The target is the curli assembly protein CsgC from Alcaligenaceae.

Target sequence: MEAAGINGRNMMNADSDIQVWLERLGQAQPAVIVPYVRSASAHQLRYKLKATKAGPNGRSVIGQGGNLQVVAGQSAPLGKMTITYGPEDDCQVDVILYETGQEYARFEFECPPNGS

Starting antibody Fv, each chain numbered sequentially: VH: QVQLVQSGAEVKKPGASVKVSCKASGYTFILDFMHWVRQAPGQGLEWMGEIYPRRLSTNYNEKFKSRVTMTRDTSTSTVYMELSSLRSEDTAVYYCARPTAFADGHLWGQGTTVTVSS VL: DIQMTQSPSSLSASVGDRVTITCRASQGVDIFLAWYQQKPGKAPKLLIYSDDDLATGVPSRFSGSGSGTDFTFTISSLQPEDIATYYCQQSKGSPVTFGQGTKLEIK

The predicted pose of the binder on its target:
Amino acid sequence: MEAAGINGRNMMNADSDIQVWLERLGQAQPAVIVPYVRSASAHQLRYKLKATKAGPNGRSVIGQGGNLQVVAGQSAPLGKMTITYGPEDDCQVDVILYETGQEYARFEFECPPNGS
Amino acid sequence: QVQLVQSGAEVKKPGASVKVSCKASGYTFILDFMHWVRQAPGQGLEWMGEIYPRRLSTNYNEKFKSRVTMTRDTSTSTVYMELSSLRSEDTAVYYCARPTAFADGHLWGQGTTVTVSS
Amino acid sequence: DIQMTQSPSSLSASVGDRVTITCRASQGVDIFLAWYQQKPGKAPKLLIYSDDDLATGVPSRFSGSGSGTDFTFTISSLQPEDIATYYCQQSKGSPVTFGQGTKLEIK
């Protein structure tokens, strides 16, 4: 069974066999958002995550980086991002993947809708 | 091609106002903040504020908050920065900038020299 | 406000030298740290963004590293065209703030 979530669009490399999607854990505020990666091939990746909320009260950003070994056919989480946003905010998550020191793929998502 | 093109140089007297424009092309204008940064002669870079064009949401450095207004015209992909009650220490080059996480979208305008002299 | 402290304020080095400039943030800025090069009369030019990403068209002798509050900018082998003032910038907090700059000269 594939993991549920919001699938992103690859902005840089449409030929990649890498899938990236977001999952929101629970319904609580602040939101906890986790990007996941799966590929048919093994990869040694470095990643950067960026969540940006912009709205009536200005902007807020969260960012982190890490390393990930993707095992062929297995889903793996990247980092957790905790962010508060409401219906009046524009909220975006960017996932940037690097392989062999070069940008390999880039995904852009709208943040998952809030519960309630 | 992503470009930020600013309006031309201005000479003003103390007490006047100046309005500098910054026209963006080649990117999705509504999803990126536009920043204004100034640099007095021989000095470092000073952030004045930012505008989020999609919602006309602004965030100003407290130093300038009483005198600065940032606006935009989405139909022309242009942002404006107006600084009022000019003083001689406002003499500077004023830059618009789009600082994003993406290298291909991280640009500065060419700068607009504003000279305030009596 | 997040204060950005660059070190050194000025630096003189020979062609071919390894040059290191540091930047310390008064509180954590995640990966939201950039390095700019500015030559006289020109707008700042982005060299490094998101801590250690090299901007498009920037030579590989430039690099960034660090995390959180302590960041380093390196030129692995100084070239004559690298004469400039270098600035770090954080964009995690508001206001956005810059280091005071490091003026780099060739001996």
């Amino acid at each position: 069974m594939e993991a549920a979530g919001i699938n992103g669009r690859n902005m840089m490399n449409a030929d990649s066999d890498i899938q990236v999607w977001l999952e929101r854990l629970g319904q609580a505020q602040p939101a906890v958002i986790v990007p996941y990666v799966r590929s048919a091939s093994a990869h040694q990746l470095r990643y950067k995550l960026k969540a940006t909320k912009a709205g009536p009260n200005g902007r807020s950003v969260i960012g982190q980086g890490g390393n990930l070994q993707v095992v062929a056919g297995q889903s793996a989480p990247l980092g957790k991002m905790t962010i508060t946003y409401g219906p009046e905010d524009d909220c975006q998550v960017d996932v940037i993947l690097y392989e062999t020191g070069q940008e390999y793929a880039r995904f852009e998502f709208e943040c998952p809708p809030n519960g309630s | 091609q992503v470009q930020l093109v600013q309006s031309g140089a201005e000479v003003k007297k103390p007490g006047a106002s100046v309005k500098v424009s910054c026209k963006a092309s080649g990117y999705t204008f509504i999803l990126d903040f536009m920043h204004w940064v100034r640099q007095a002669p021989g000095q470092g870079l000073e952030w004045m504020g930012e505008i989020y064009p999609r919602r006309l949401s602004t965030n100003y450095n407290e130093k300038f908050k009483s005198r600065v207004t940032m606006t935009r015209d989405t139909s022309t992909s242009t942002v404006y920065m107006e600084l009022s009650s000019l003083r001689s220490e406002d003499t500077a080059v004023y830059y618009c900038a789009r600082p994003t996480a993406f290298a291909d979208g991280h640009l500065w305008g060419q700068g607009t020299t504003v000279t305030v002299s009596s | 406000d997040i204060q950005m402290t660059q070190s050194p304020s000025s630096l003189s080095a020979s062609v071919g030298d390894r040059v290191t400039i540091t930047c310390r943030a008064s509180q954590g800025v995640d990966i939201f740290l950039a390095w700019y090069q500015q030559k006289p009369g020109k707008a700042p030019k982005l060299l490094i963004y998101s801590d250690d990403d090299l901007a498009t068209g920037v030579p590989s002798r430039f690099s960034g590293s660090g995390s959180g509050t302590d960041f380093t900018f390196t030129i692995s082998s100084l070239q004559p065209e690298d004469i400039a003032t270098y600035y770090c910038q954080q964009s995690k907090g508001s206001p956005v703030t810059f280091g005071q700059g490091t003026k780099l000269e060739i001996k």

Every structure and outcome here is a computational prediction, judged at the interface rather than measured.

## Mutant 1

The heavy F29→S form of the binder is predicted to grip the target far less tightly than the starting design, our incumbent, or best so far. F29, in CDR-H1, has no lasting contact with the target, yet with serine the complex cannot be modelled reliably. Perhaps the ring supports the loop from within.

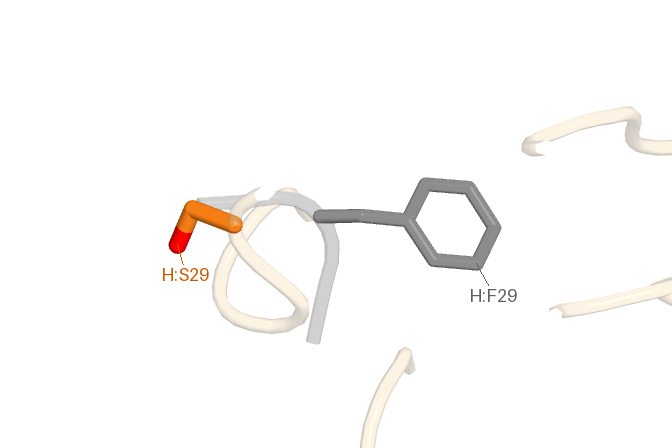
Heavy F29→S is overlaid on the incumbent's pose, old side chain gray and new orange, with no target residue (blue in these close-ups) near enough to draw. The close-ups each come from a single predicted structure, whose polar contacts are dashed; a bond that most other predictions lack is treated as absent in the text.

## Mutant 2

For heavy F102→L + light I31→L, the predicted binding outlook is positive. In CDR-H3, position 102 gives up the target's D94 and I96 and just grazes K50. In CDR-L1, leucine keeps isoleucine's contacts with target K48, G63 and Q64 and adds a backbone hydrogen bond to K50.

Light S50 also bonds to target K50, and light Y49 to R106, while heavy A101 and light D30 lose their contacts. The added hydrogen bonds may outweigh the losses, though we cannot separate the edits. Both carry forward.

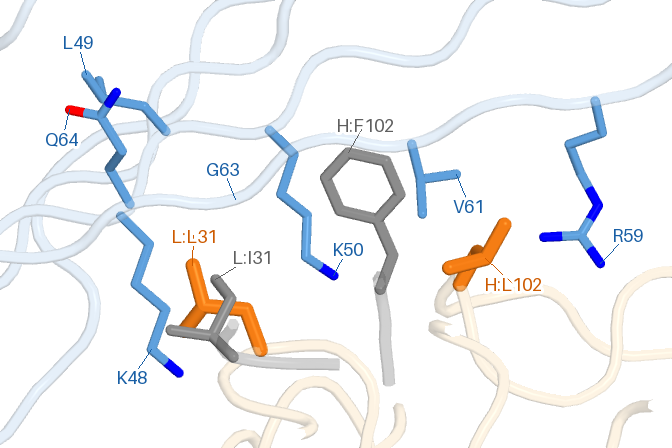
Light I31→L + heavy F102→L are shown with target residues including K48, K50, G63 and Q64.

## Mutant 3

Applied to the incumbent, heavy L31→I + light Y49→S + light S94→T is predicted to favor binding. Heavy L31 had no stable contact, but isoleucine nestles against target T52, A54, D90, C91 and Q92. Light framework position 49 loses its bond to R106, and light T94 only brushes R59.

Isoleucine branches close to the backbone, which may suit this patch of neighboring strands. It is the likeliest contributor, but is never tested alone. All three edits stay.

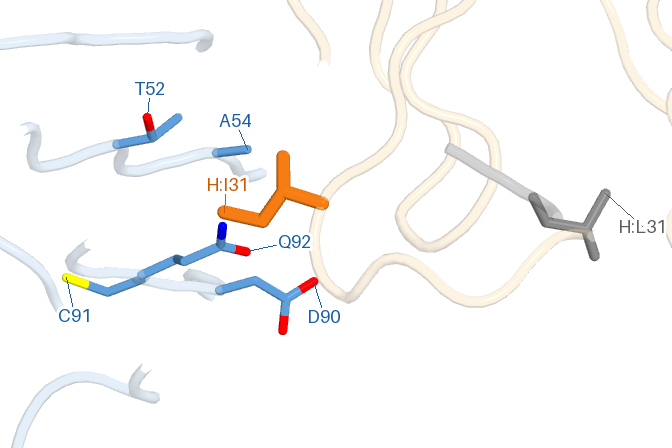
Heavy L31→I, with the old binder overlaid on the new pose, is shown beside target T52, A54, D90, C91 and Q92.

## Mutant 4

Relative to the incumbent, heavy T28→S + light D52→S + light K92→R makes a much poorer predicted binder. Heavy T28 had no regular contact, and light K92 only skimmed target V61. Light D52, in CDR-L2, formed salt bridges with target R46 and K48, which neutral serine cannot make. That is a plausible cost, but the mutant has no dependable pose to inspect. We keep the incumbent.

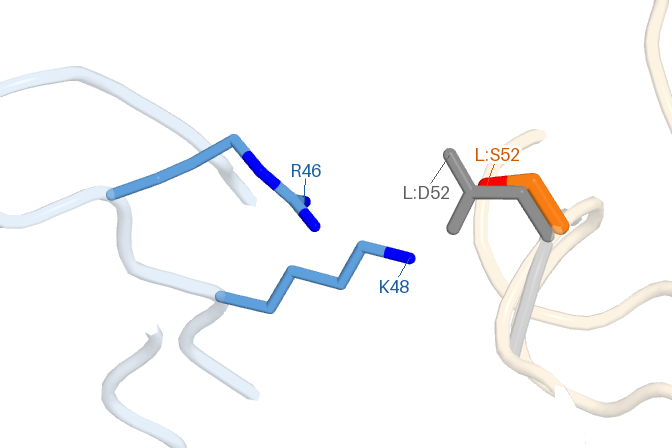
Light D52→S is shown with target R46 and K48.

## Mutant 5

Once heavy R55→G + heavy L102→I are in the sequence, we expect lower affinity. R55, in CDR-H2, lay against target G55, hydrogen-bonded to the E88 backbone and paired its charge with D90. Glycine does none of this. Position 102 moves from target D94 to T52.

Light G93 and T94 gain hydrogen bonds to target R59, while heavy E50 loses its packing there. Removing the arginine probably matters most, and neither edit is kept.

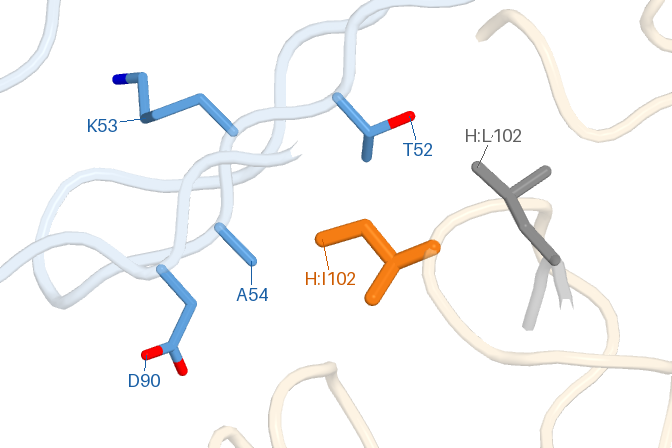
Heavy L102→I, with the old binder overlaid on the new pose, is shown near target T52, K53, A54 and D90.

## Mutant 6

Assuming the binder acquires heavy I30→F + light D52→N + light D53→E, the modelled complex is far less stable. Heavy I30 only grazed target Q92 and E110. Light D52 paired with R46 and K48, while D53 paired with K48 and both touched and hydrogen-bonded to Y98.

Asparagine removes a charge, and glutamate pushes the other farther out. Either could upset the fit to this basic patch, but without a trustworthy pose we cannot tell. The incumbent stands.

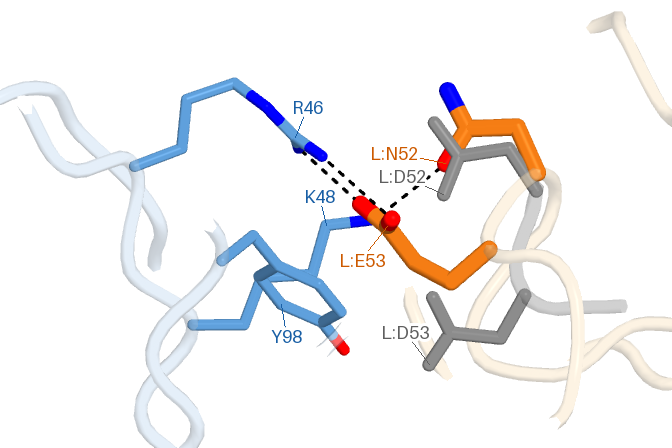
Light D52→N + light D53→E are shown with target R46, K48 and Y98.

## Mutant 7

The heavy Y52→F form is predicted to grip less tightly. Only a hydroxyl disappears from CDR-H2. The ring still rests on target A54, but both the hydrogen bond and the packing with D90 go. Heavy I31 also slips off T52, D90 and C91, although heavy R54 gains a salt bridge to E110. The hydroxyl seems to help seat the neighboring loop too, so tyrosine stays.

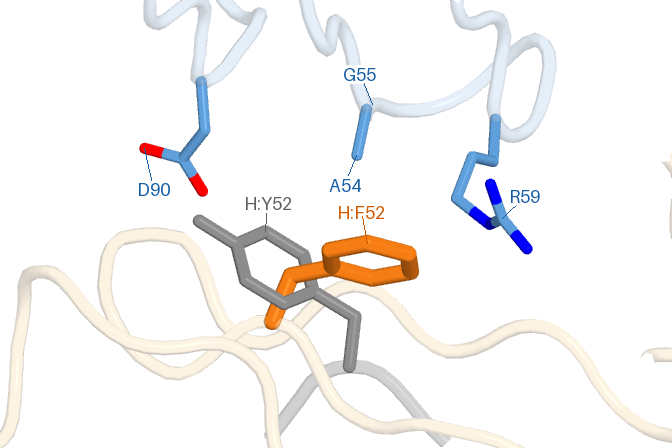
Heavy Y52→F is shown with target A54, G55, R59 and D90.

## Mutant 8

For heavy I30→Y + light L31→I + light G93→S, the predicted outlook is strongly negative. Heavy position 30 loses its faint touch on target Q92 and E110, and light 93 its touch on R59. Light 31, isoleucine again, lies against K48 and K50 but loses G63, Q64 and the backbone bond to K50. Light K92 gains a bond to the V61 backbone.

This fits a preference for leucine at light 31, though these changes hardly explain so large a drop. Nothing carries forward.

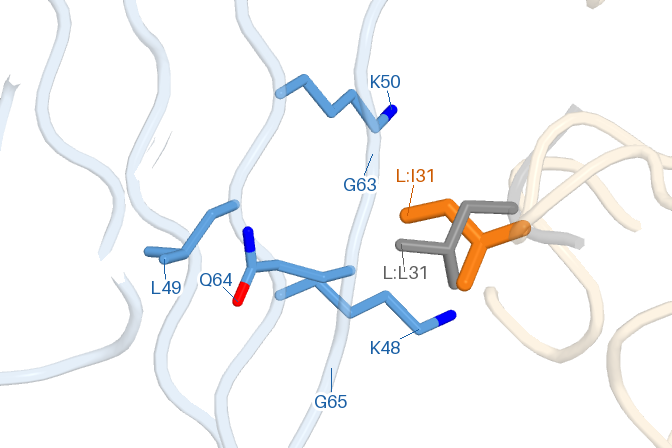
Light L31→I is shown with target residues including K48, K50, G63 and Q64.

## Mutant 9

Applied to the incumbent, heavy Y52→R + heavy R54→K + light S50→Q strongly disfavors predicted binding. Heavy Y52 held target A54 and D90, heavy R54 formed a salt bridge with D90, and light S50 hydrogen-bonded to K48 and K50.

No credible pose emerges. Lysine preserves the charge, so I suspect the lost tyrosine or crowding by the longer glutamine. All three edits are dropped.

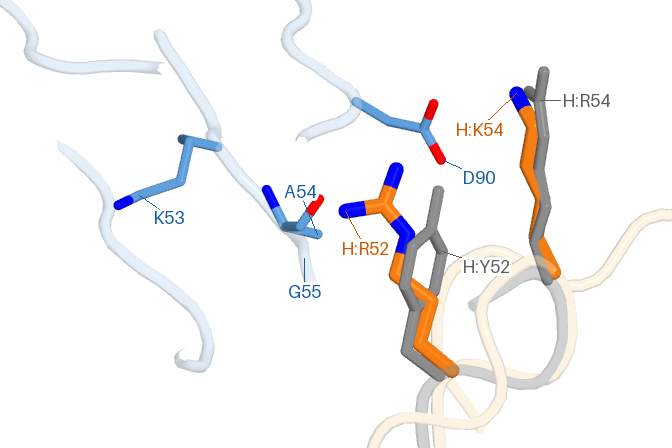
Heavy Y52→R + heavy R54→K are overlaid on the incumbent's pose near target K53, A54, G55 and D90.

## Mutant 10

Relative to the incumbent, heavy S57→W makes a better predicted binder. This CDR-H2 serine bonded to the target's G55 backbone and touched P56. Tryptophan gives up the bond and spreads across A54, G55 and P56, whose small, nonpolar surfaces plausibly welcome a broad ring.

Elsewhere, heavy I30 settles against target Q92, heavy D104 pairs with R106, and light G93 bonds to R59. Heavy E50 and R54 lose packing on R59 and D90, respectively. This is our new incumbent.

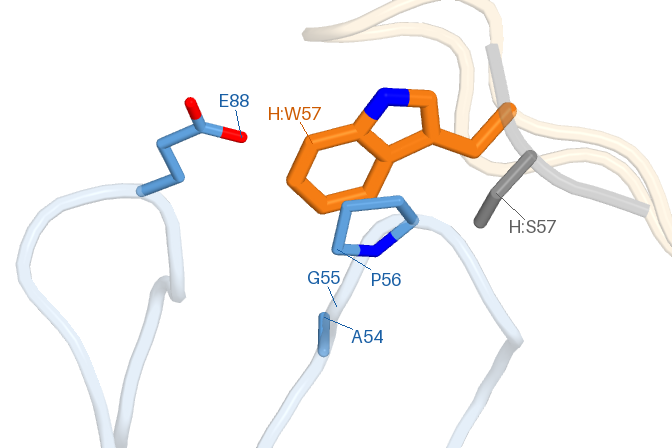
Heavy S57→W is shown with target A54, G55, P56 and E88.

## Mutant 11

With heavy Y27→F + light D52→S + light S91→M in the sequence, affinity is expected to be lower. Heavy 27 stays clear of the target, and light 91 keeps its backbone bond to R59. Light 52 trades salt bridges with R46 and K48 for a hydrogen bond to K48. Light G93 loses its bond to R59, while heavy I30 gains one to E108.

Every mutant lacking the light 52 charge has fared worse, which is suggestive, though each carries other edits. The incumbent remains.

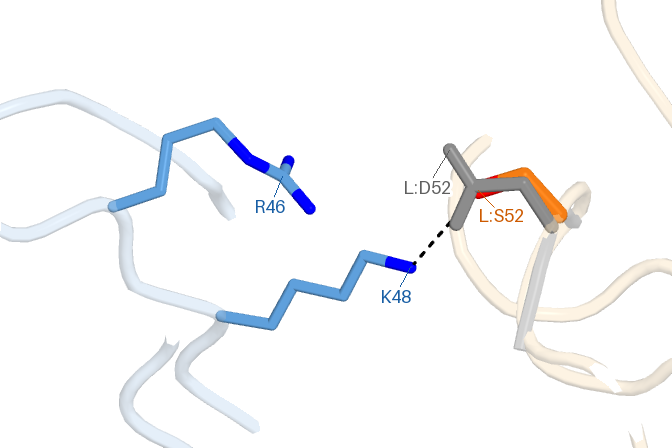
Light D52→S is shown beside target R46 and K48.

## Mutant 12

If the binder acquires heavy F33→L + light F32→L, the predicted complex is much less stable. Heavy F33 covered target A54 and R59, whereas leucine scarcely reaches R59. Light F32 spanned K50, V61, I62 and G63, and leucine retains only K50 and V61.

Heavy W57 picks up target E88, D89 and D90, but heavy Y52 loses D90 and heavy I31 loses A54. Flat rings apparently cover these strands better, although we cannot divide the cost between them. Both phenylalanines stay.

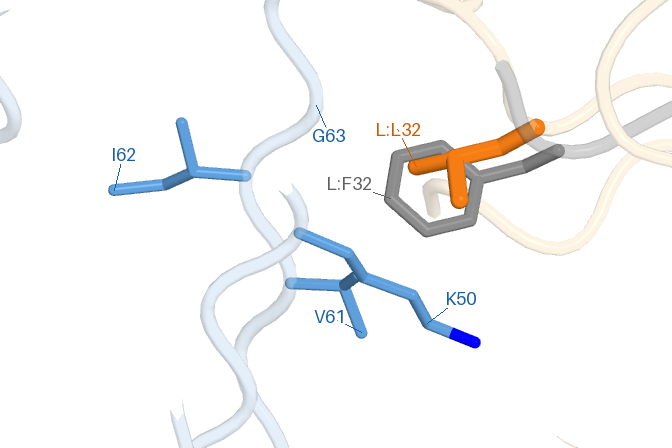
Light F32→L is shown with target K50, V61, I62 and G63.

## Mutant 13

The heavy R54→K form is predicted to grip about as tightly as the incumbent. Lysine keeps the salt bridge to target D90, suggesting that either positive side chain serves, and that mutant 9 suffered from its other edits. With no gain, we retain arginine.

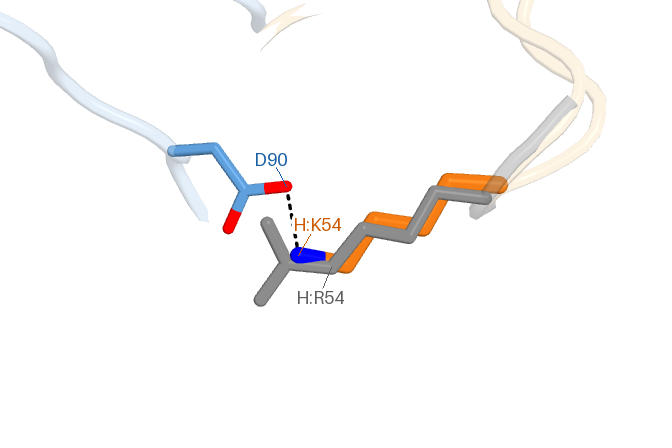
Heavy R54→K is shown with target D90.

## Mutant 14

For heavy F29→Y, the predicted outlook is neutral. Unlike phenylalanine, tyrosine reaches target Q92 and E108, and heavy I30 gains a backbone bond to E108, yet these contacts bring no clear benefit. Set beside serine in mutant 1, this suggests that keeping a bulky ring is what matters. The edit is not adopted.

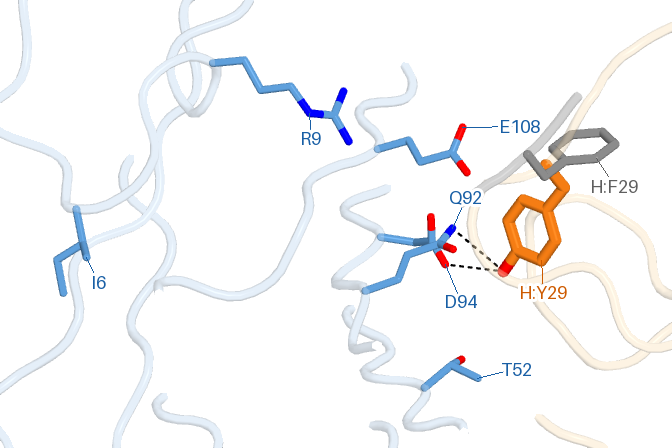
Heavy F29→Y is shown with target residues including T52, Q92, D94 and E108.

## The resulting design

The best design is mutant 10, carrying heavy L31→I + S57→W + F102→L and light I31→L + Y49→S + S94→T. It is predicted to bind far better than the start, with a confidently modelled interface.

Its sequence: VH: QVQLVQSGAEVKKPGASVKVSCKASGYTFIIDFMHWVRQAPGQGLEWMGEIYPRRLWTNYNEKFKSRVTMTRDTSTSTVYMELSSLRSEDTAVYYCARPTALADGHLWGQGTTVTVSS VL: DIQMTQSPSSLSASVGDRVTITCRASQGVDLFLAWYQQKPGKAPKLLISSDDDLATGVPSRFSGSGSGTDFTFTISSLQPEDIATYYCQQSKGTPVTFGQGTKLEIK

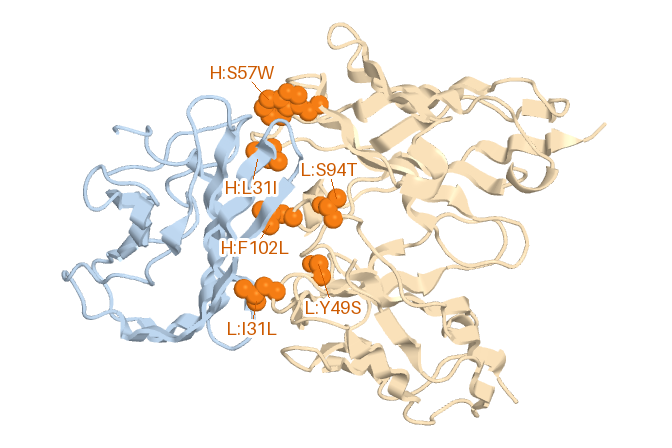
The whole final complex shows the target in pale blue, the binder in pale orange, and side chains that differ from the start as orange spheres.

So what does CsgC want? The predictions favor opposite charges at two patches: heavy R55 and arginine or lysine at heavy 54 facing target D90, and light D52 and D53 facing the basic patch of R46 and K48. They also favor nonpolar coverage, with heavy W57 over target A54 to P56, heavy F33 and light F32 on the strands, isoleucine at heavy 31 and leucine at light 31. Heavy Y52 supplies both a ring and a hydroxyl for D90.

The single edits give the clearest evidence: tryptophan at heavy 57, tyrosine at heavy 52 and a ring at heavy 29, even without target contact. The combined edits argue, less directly, against neutralizing light D52, removing heavy R55 or shrinking the interface phenylalanines at heavy 33 and light 32.